Student: A phenylalanine sits on a strand of this target, in the middle of the site. What surrounds it? The target is a DUF4258 domain-containing protein from Pseudonocardiaceae, possibly just one domain of it.

Target sequence: MQVIYSGHAKRRMRQRGITDSDVRACLGNPQLRIVSGESTVYQGGVGSRTLKVMVASDRDTDAMKFVITTVWRGDDDDD

Starting nanobody: QVQLVETGGGLVQAGGSLRLSCAASGNIFSKLFLGWFRQAPGKQRELVAAITEDGSTSYADSVKGRFTISRDNTKGSVYLQMNSLKPEDTAVYYCAAFRFLRGFRLDYYWGRGTQVTVSS

Predicted complex (target, then binder):
């Protein structure tokens, strides 16, 4: 599975201590997948926390995921 | 609002090249996450190439080494250089743009598409 990160996502990952491995764990075994238009939000467990990952124009079977942003659930996600 | 207009499609023989252009209206171009998608008859739309607002690129395996995505933030344009074209590249190519909004929302914009036909 290829993952491409927006510049915004990369900055937020550094600020929030989110790694590529964390994102891939969430996308590979999600607890919840919510689709709204061309936005899909995955939620999945990473250690003791839950990660939210926003993917653009996602088809569930896509080999390439276009990650727009990510945040730990419970943190401020007003970017 | 952002409007996207694709140009540069056409008929080309296998092995040939085409350059697609996508002009974006509006003053937020440098913040856009951009992609080229394609849809062949009877198939689902697929992401072909993507370029982020910071210039990072990614490609579908089927086009790696043959296609190059680029952006010109001054002109507000994104390009797809397509080399070594094959009949299986025949499709309508769409430019798409995405912008992150506060509150975990996403703006998205699609062009009308441009036809690329590769004859053997």
């Amino acid at each position: 599975m290829q993952v491409i990160y927006s510049g915004h996502a990369k900055r937020r990952m550094r600020q929030r201590g989110i790694t590529d491995s964390d994102v891939r764990a969430c996308l590979g075994n999600p607890q919840l997948r919510i689709v709204s238009g061309e936005s899909t939000v995955y939620q999945g467990g990473v250690g003791s926390r839950t990660l939210k990952v926003m993917v653009a124009s996602d088809r569930d079977t896509d080999a390439m995921k276009f990650v727009i942003t990510t945040v730990w659930r419970g943190d401020d996600d007003d970017d | 609002q952002v409007q996207l207009v694709e140009t540069g499609g056409g008929l080309v023989q296998a092995g040939g090249s085409l350059r697609l252009s996508c002009a974006a209206s509006g003053n937020i171009f440098s913040k856009l996450f951009l992609g080229w998608f394609r849809q062949a008859p009877g198939k689902q739309r697929e992401l072909v190439a993507a370029i982020t607002e910071d210039g990072s690129t990614s490609y579908a395996d089927s086009v790696k080494g043959r296609f190059t995505i680029s952006r010109d933030n001054t002109k507000g344009s994104v390009y797809l250089q397509m080399n070594s074209l094959k009949p299986e590249d025949t499709a309508v190519y769409y430019c798409a743009a995405f912008r992150f909004l506060r509150g975990f929302r996403l703006d998205y914009y699609w062009g009308r598409g441009t036809q690329v036909t590769v004859s053997s």

Tutor: That is the target's F66, which forms a hydrophobic surface with M54, M64 and I68. Around it lie a short helix carrying K10 and R11, a loop with E38, and an acidic tail. Numbering is sequential along each chain, with no antibody scheme. All structures and binding effects here are computed, not measured.

Student: Briefly, what do the binder edits F33->W, E53->Y and Y108->K do to binding?

Tutor: They are predicted to impair it severely. F33 in CDR1 lies against the target's S6, F66 and I68, E53 in CDR2 hydrogen-bonds to the backbone of G7 and H8, and Y108 in CDR3 touches E38. The variant has no reliable placement. Larger rings may crowd the site, but no single edit can be blamed.

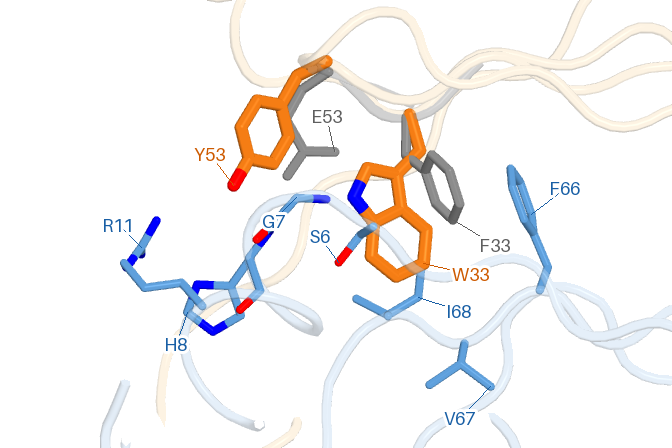
F33->W and E53->Y overlaid on the earlier pose near the target's G7, H8 and F66, with old side chains gray, new ones orange and target residues blue. In every panel, a dashed line is a polar contact in that particular model; the text follows the consensus of the predictions, so the two can differ.

Student: Is D54->H with F104->V a gain or a loss?

Tutor: Seemingly a large loss, with no dependable pose predicted. The binder's D54 forms a salt bridge with the target's K10, while F104 nestles among V41, K52, M54, T69 and V71. Histidine gives up the negative charge and valine is much smaller, so either could be responsible.

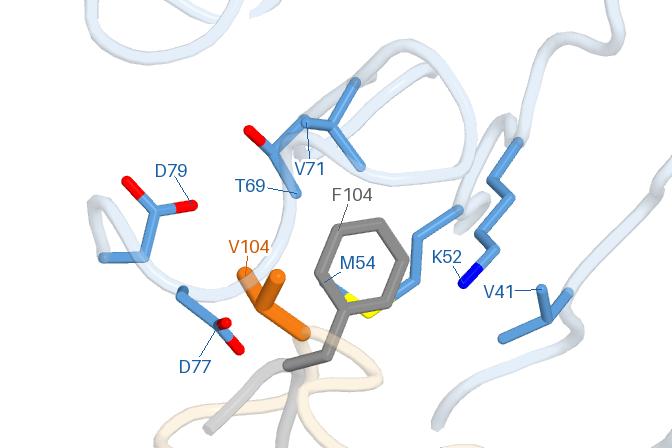
F104->V among the target's V41, K52, M54, T69 and V71.

Student: Would S58->H hurt the binder's grip?

Tutor: No, predicted binding holds steady. Serine and histidine at this CDR2 position both rest against the target's I4, and a few contacts fade elsewhere. The starting design remains the current lead.

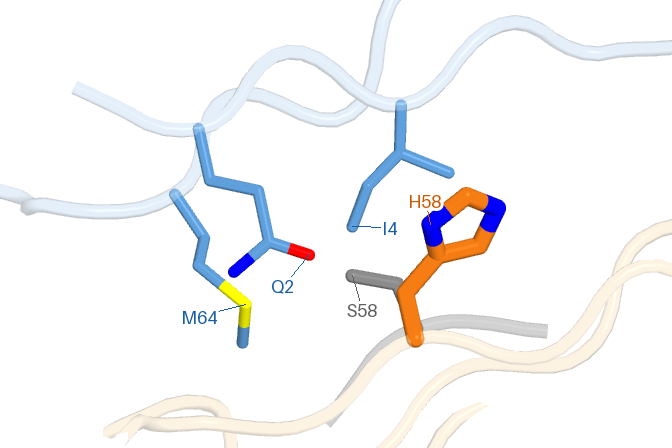
S58->H beside the target's Q2, I4 and M64.

Student: What about L32->Y, E53->D and F100->L together?

Tutor: They improve predicted binding, making this the current lead. The contacts don't explain why. Binder position 32 has no stable partner before or after, D53 loses the backbone bonds of E53, and L100 keeps only the target's I68, where phenylalanine also reaches H8, M54, T69 and D79.

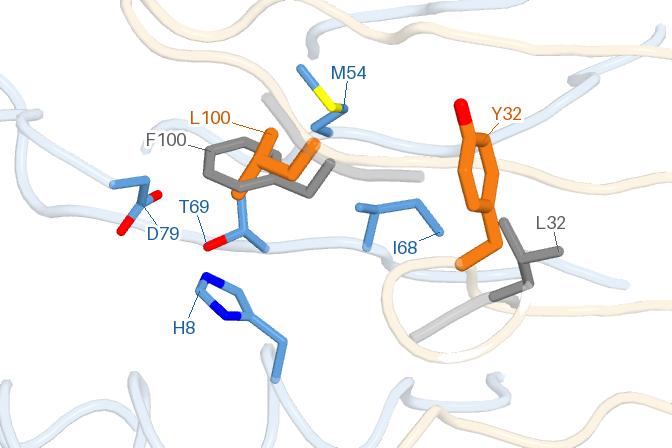
F100->L and L32->Y near the target's H8, M54 and I68.

Student: Is L100->I a gain or a loss?

Tutor: Seemingly a wash in the prediction. Isoleucine adds contact with the target's H8, M54 and T69 to that with I68, yet brings no advantage. Either aliphatic shape appears to suit, and leucine stays.

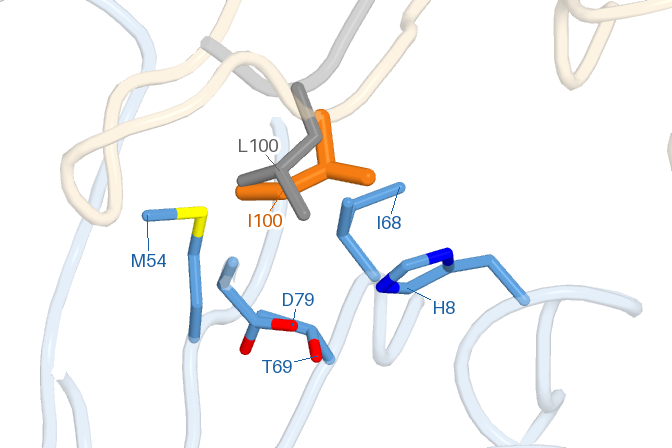
L100->I beside the target's H8, M54, I68 and T69.

Student: Would R105->I weaken the grip?

Tutor: Yes, drastically in the model, which finds no convincing pose. The binder's R105 has no lasting target contact, so the contacts offer no explanation. It may support the shape of CDR3.

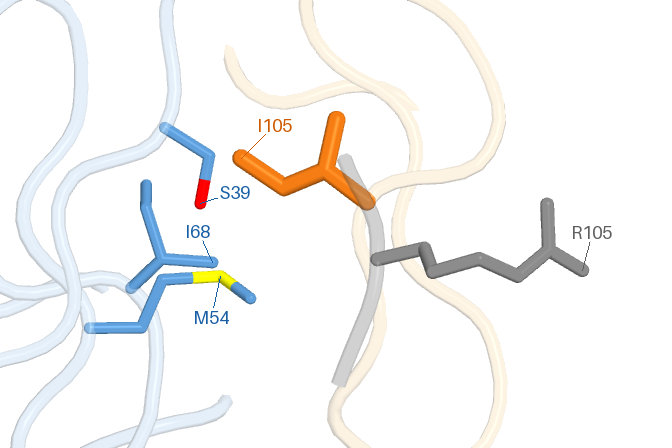
R105->I overlaid on the earlier pose near the target's S39, M54 and I68.

Student: Briefly, F98->W with Y108->E?

Tutor: The pair impairs predicted binding. The binder shifts, and its position 98 trades the target's F66 for A56 and S57. E108 touches G37 and bonds to the backbone of E38, where the current lead's tyrosine has no firm contact. Those new contacts apparently don't compensate in this pose.

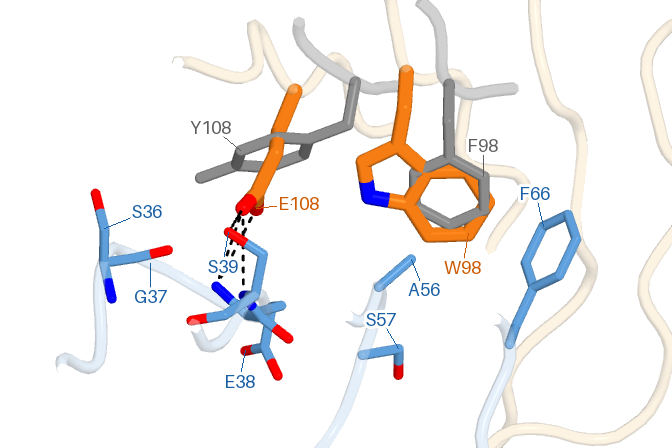
Y108->E and F98->W near the target's G37, E38, A56 and S57.

Student: Do F33->L, R102->P and Y108->E add up to a gain or a loss?

Tutor: A predicted loss, again with a shifted pose. The binder's L33 reaches the target's S6 and I68 as well as F66, and position 102 stays unengaged. E108 sits near E38 without the backbone bond, so repulsion between the acids may contribute.

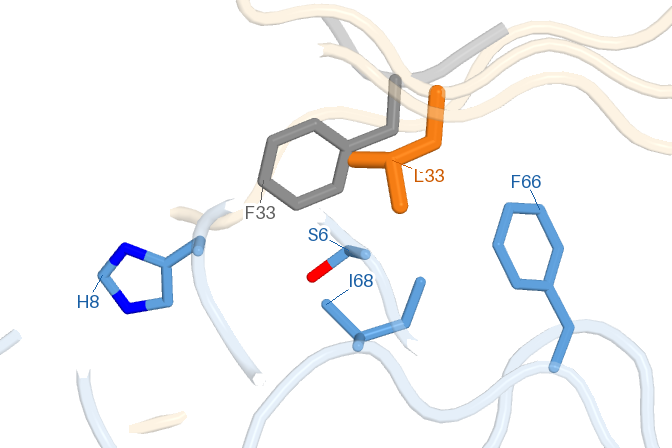
F33->L beside the target's S6, F66 and I68.

Student: Would R102->P alone hurt?

Tutor: No, binding is expected to hold steady. Neither residue makes a stable target contact, and CDR3 seems to tolerate proline here. That suggests proline alone doesn't account for the previous loss. The current lead keeps arginine.

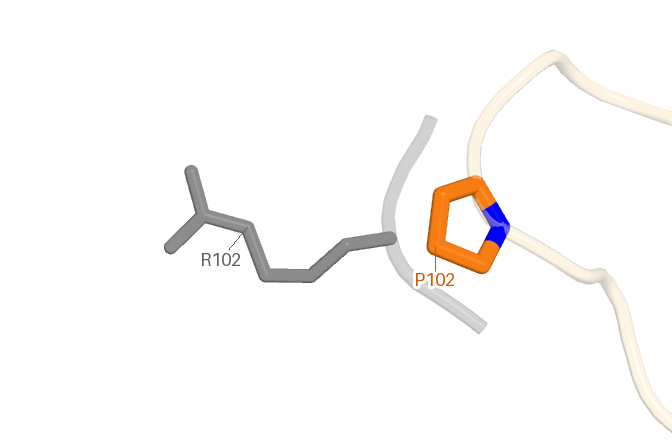
R102->P with the old binder overlaid on the new pose and no target residue close enough to draw.

Student: What do F33->T and L100->Y do?

Tutor: They impair computed binding. The binder's T33 leaves the target's F66 and bonds to the backbone of Y5, while Y100 extends beyond I68 to E38 and A56. The pose moves and the binder's F104 loses M54. Disrupted hydrophobic packing is a plausible cause.

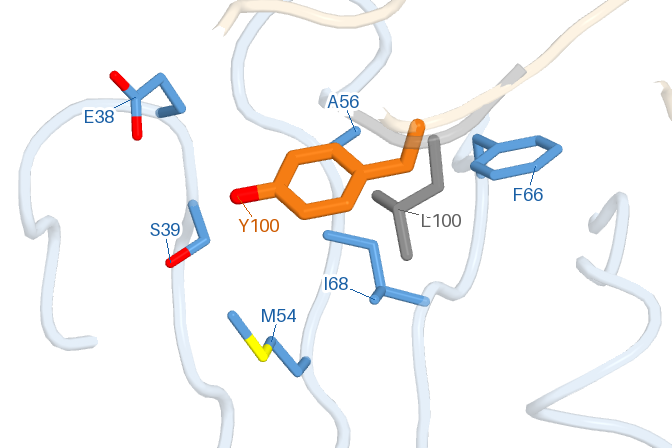
L100->Y near the target's E38, A56 and I68, with the old binder overlaid on the new pose.

Student: Is K31->I with Y108->E a gain or a loss?

Tutor: A predicted gain, and it becomes the current lead. Binder position 31 has no steady partner either way, while E108 touches the target's G37 and E38 and bonds to the E38 backbone. The pose shifts, bringing the binder's Y32 against H8 and I68. Since Y108->E also appears in two losing variants, its effect may depend on the accompanying edits.

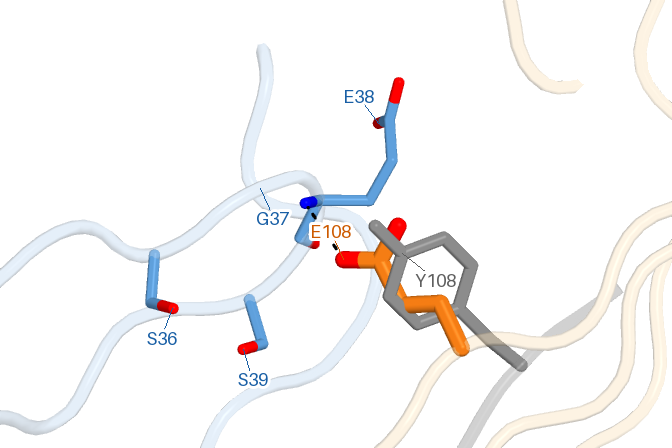
Y108->E beside the target's G37, E38 and S39.

Student: Would D53->W, S58->D and F98->Y hurt the grip?

Tutor: Yes, the predicted loss is severe and the placement uncertain. In the current lead, D53 bonds to the backbone of the target's G7 and H8, S58 touches M64 and F66, and F98 meets E38 and A56. Tryptophan cannot reproduce the carboxylate's bonds, and D58 would put charge against a greasy surface. Either might matter.

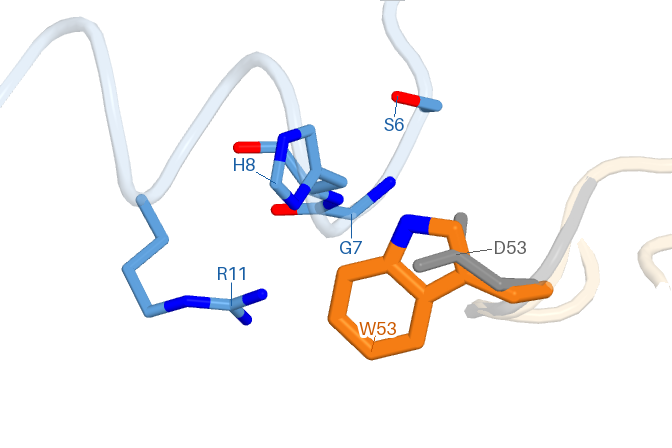
D53->W overlaid on the earlier pose near the target's G7, H8 and R11.

Student: Briefly, F33->L by itself?

Tutor: It improves predicted binding and joins the current lead. Leucine keeps the target's F66 and I68 while releasing A56 and S57, and the binder's R102 loses a salt bridge to D78. A smaller hydrophobic side chain may simply fit better in this pose.

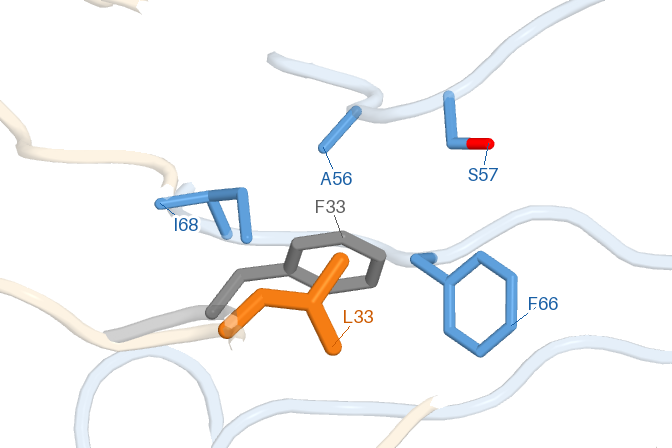
F33->L beside the target's A56, S57, F66 and I68.

Student: Is D53->L with R105->K a gain or a loss?

Tutor: Seemingly a heavy loss, with no trustworthy pose computed. The binder's D53 bonds to the backbone of the target's G7 and H8 and pairs with R11. An acid suits a helix's first turn, where backbone NH groups are free, and leucine cannot bond there. But R105, which only grazes M54, is sensitive too, so the cause stays unresolved.

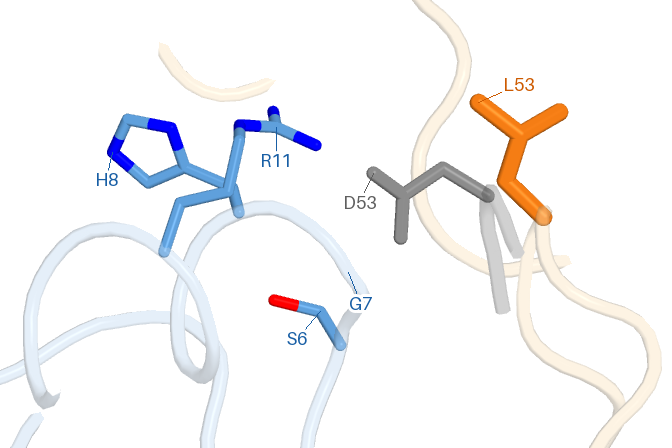
D53->L near the target's G7, H8 and R11.

Student: Would F98->W alone weaken the grip?

Tutor: No, it is predicted to improve it, and it enters the current lead. Tryptophan keeps the target's A56 and S57 and adds a hydrogen bond to S39, which phenylalanine's ring cannot make. That bond is absent from the earlier W98 variant, which may explain the different outcomes.

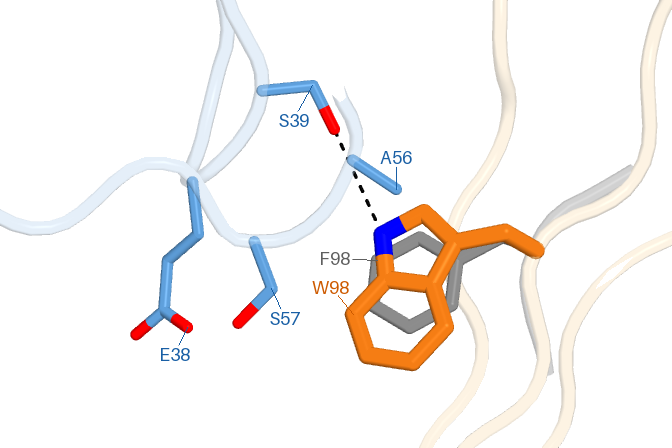
F98->W beside the target's S39, A56 and S57.

Student: What about W98->F with F104->G?

Tutor: They sharply impair modelled binding. The binder's F98 loses the bond to the target's S39, and G104 merely brushes M54 and D77, vacating the pocket lined by V41, K52, T69 and V71. The empty pocket probably adds to the cost of undoing the last gain.

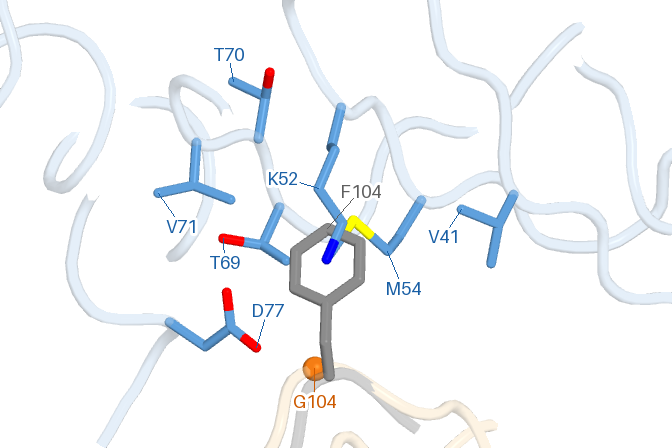
F104->G among the target's V41, K52, M54, T69 and V71.

Student: Is T52->W a gain or a loss?

Tutor: A large predicted loss, with no reliable pose. The binder's T52 sits against the target's S6, and there is probably no room for an indole so close to the helix.

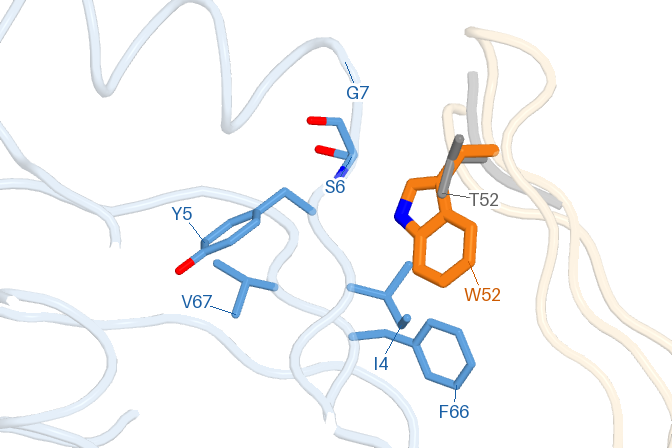
T52->W overlaid on the earlier pose near the target's I4, S6 and F66.

Student: Would S56->R, L106->K and E108->L hurt?

Tutor: Yes, predicted binding weakens greatly. The binder's S56 only skims the target's K10, whereas R56 touches I4 and brings like charge near K10. K106 keeps M54 but trades A56 and I68 for S39, and L108 touches E38 without the backbone bond. Each is a plausible cost.

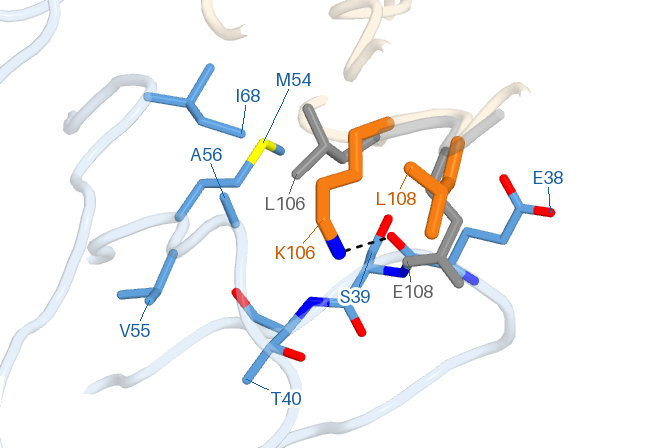
L106->K and E108->L near the target's E38, M54, A56 and I68.

Student: Briefly, G103->N and binding?

Tutor: No real effect is predicted. Both residues make only glancing contact with the target's D77 and D78, so glycine stays.

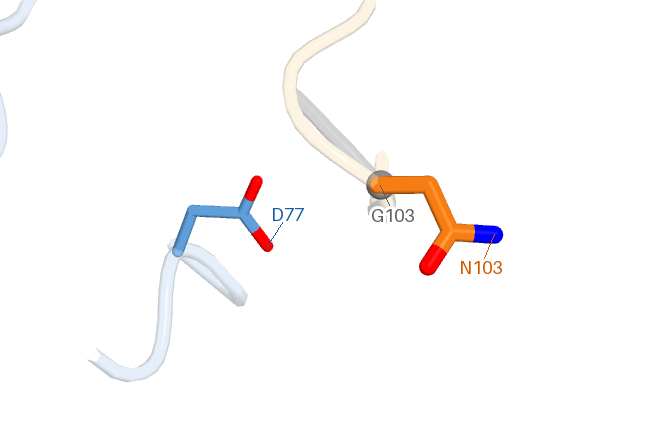
G103->N near the target's D77.

Student: Which design is best overall?

Tutor: The current lead, carrying K31->I, L32->Y, F33->L, E53->D, F98->W, F100->L and Y108->E. It is predicted to bind far better than the start, with a confidently modelled interface.

Final sequence: QVQLVETGGGLVQAGGSLRLSCAASGNIFSIYLLGWFRQAPGKQRELVAAITDDGSTSYADSVKGRFTISRDNTKGSVYLQMNSLKPEDTAVYYCAAWRLLRGFRLDEYWGRGTQVTVSS

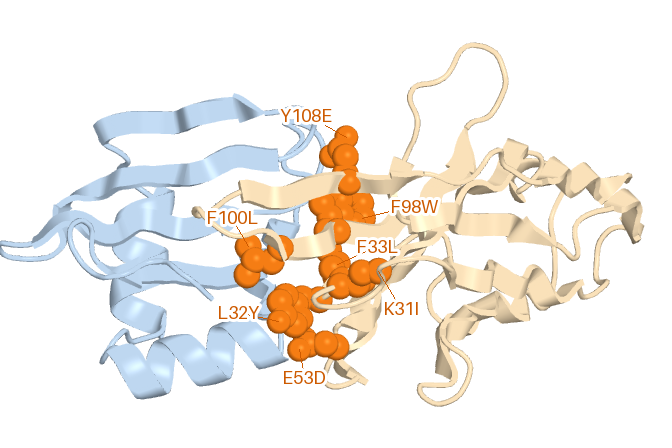
The final complex, with the target pale blue, the binder pale orange and side chains that differ from the start as orange spheres.

Student: So what does this target want from a binder?

Tutor: The predictions favor hydrophobic cover for the target's M54, F66 and I68, using leucine at binder positions 33 and 106 and leucine or isoleucine at 100. Aromatics suit the edges: the binder's Y32 at H8, W98 bonding to S39, and F104 filling the pocket by V41 and V71. The target's helix is met by the acids D53 and D54, which pair with R11 and K10, while the binder's E108 bonds to the backbone of E38. The clearest single-edit evidence supports L33 and W98, since most other choices are tested in groups.

The predictions disfavor bulk at binder position 52 and isoleucine in place of R105. Less directly, they warn against removing the acids at 53 and 54, shrinking F104, or putting positive charge at 56 or 106.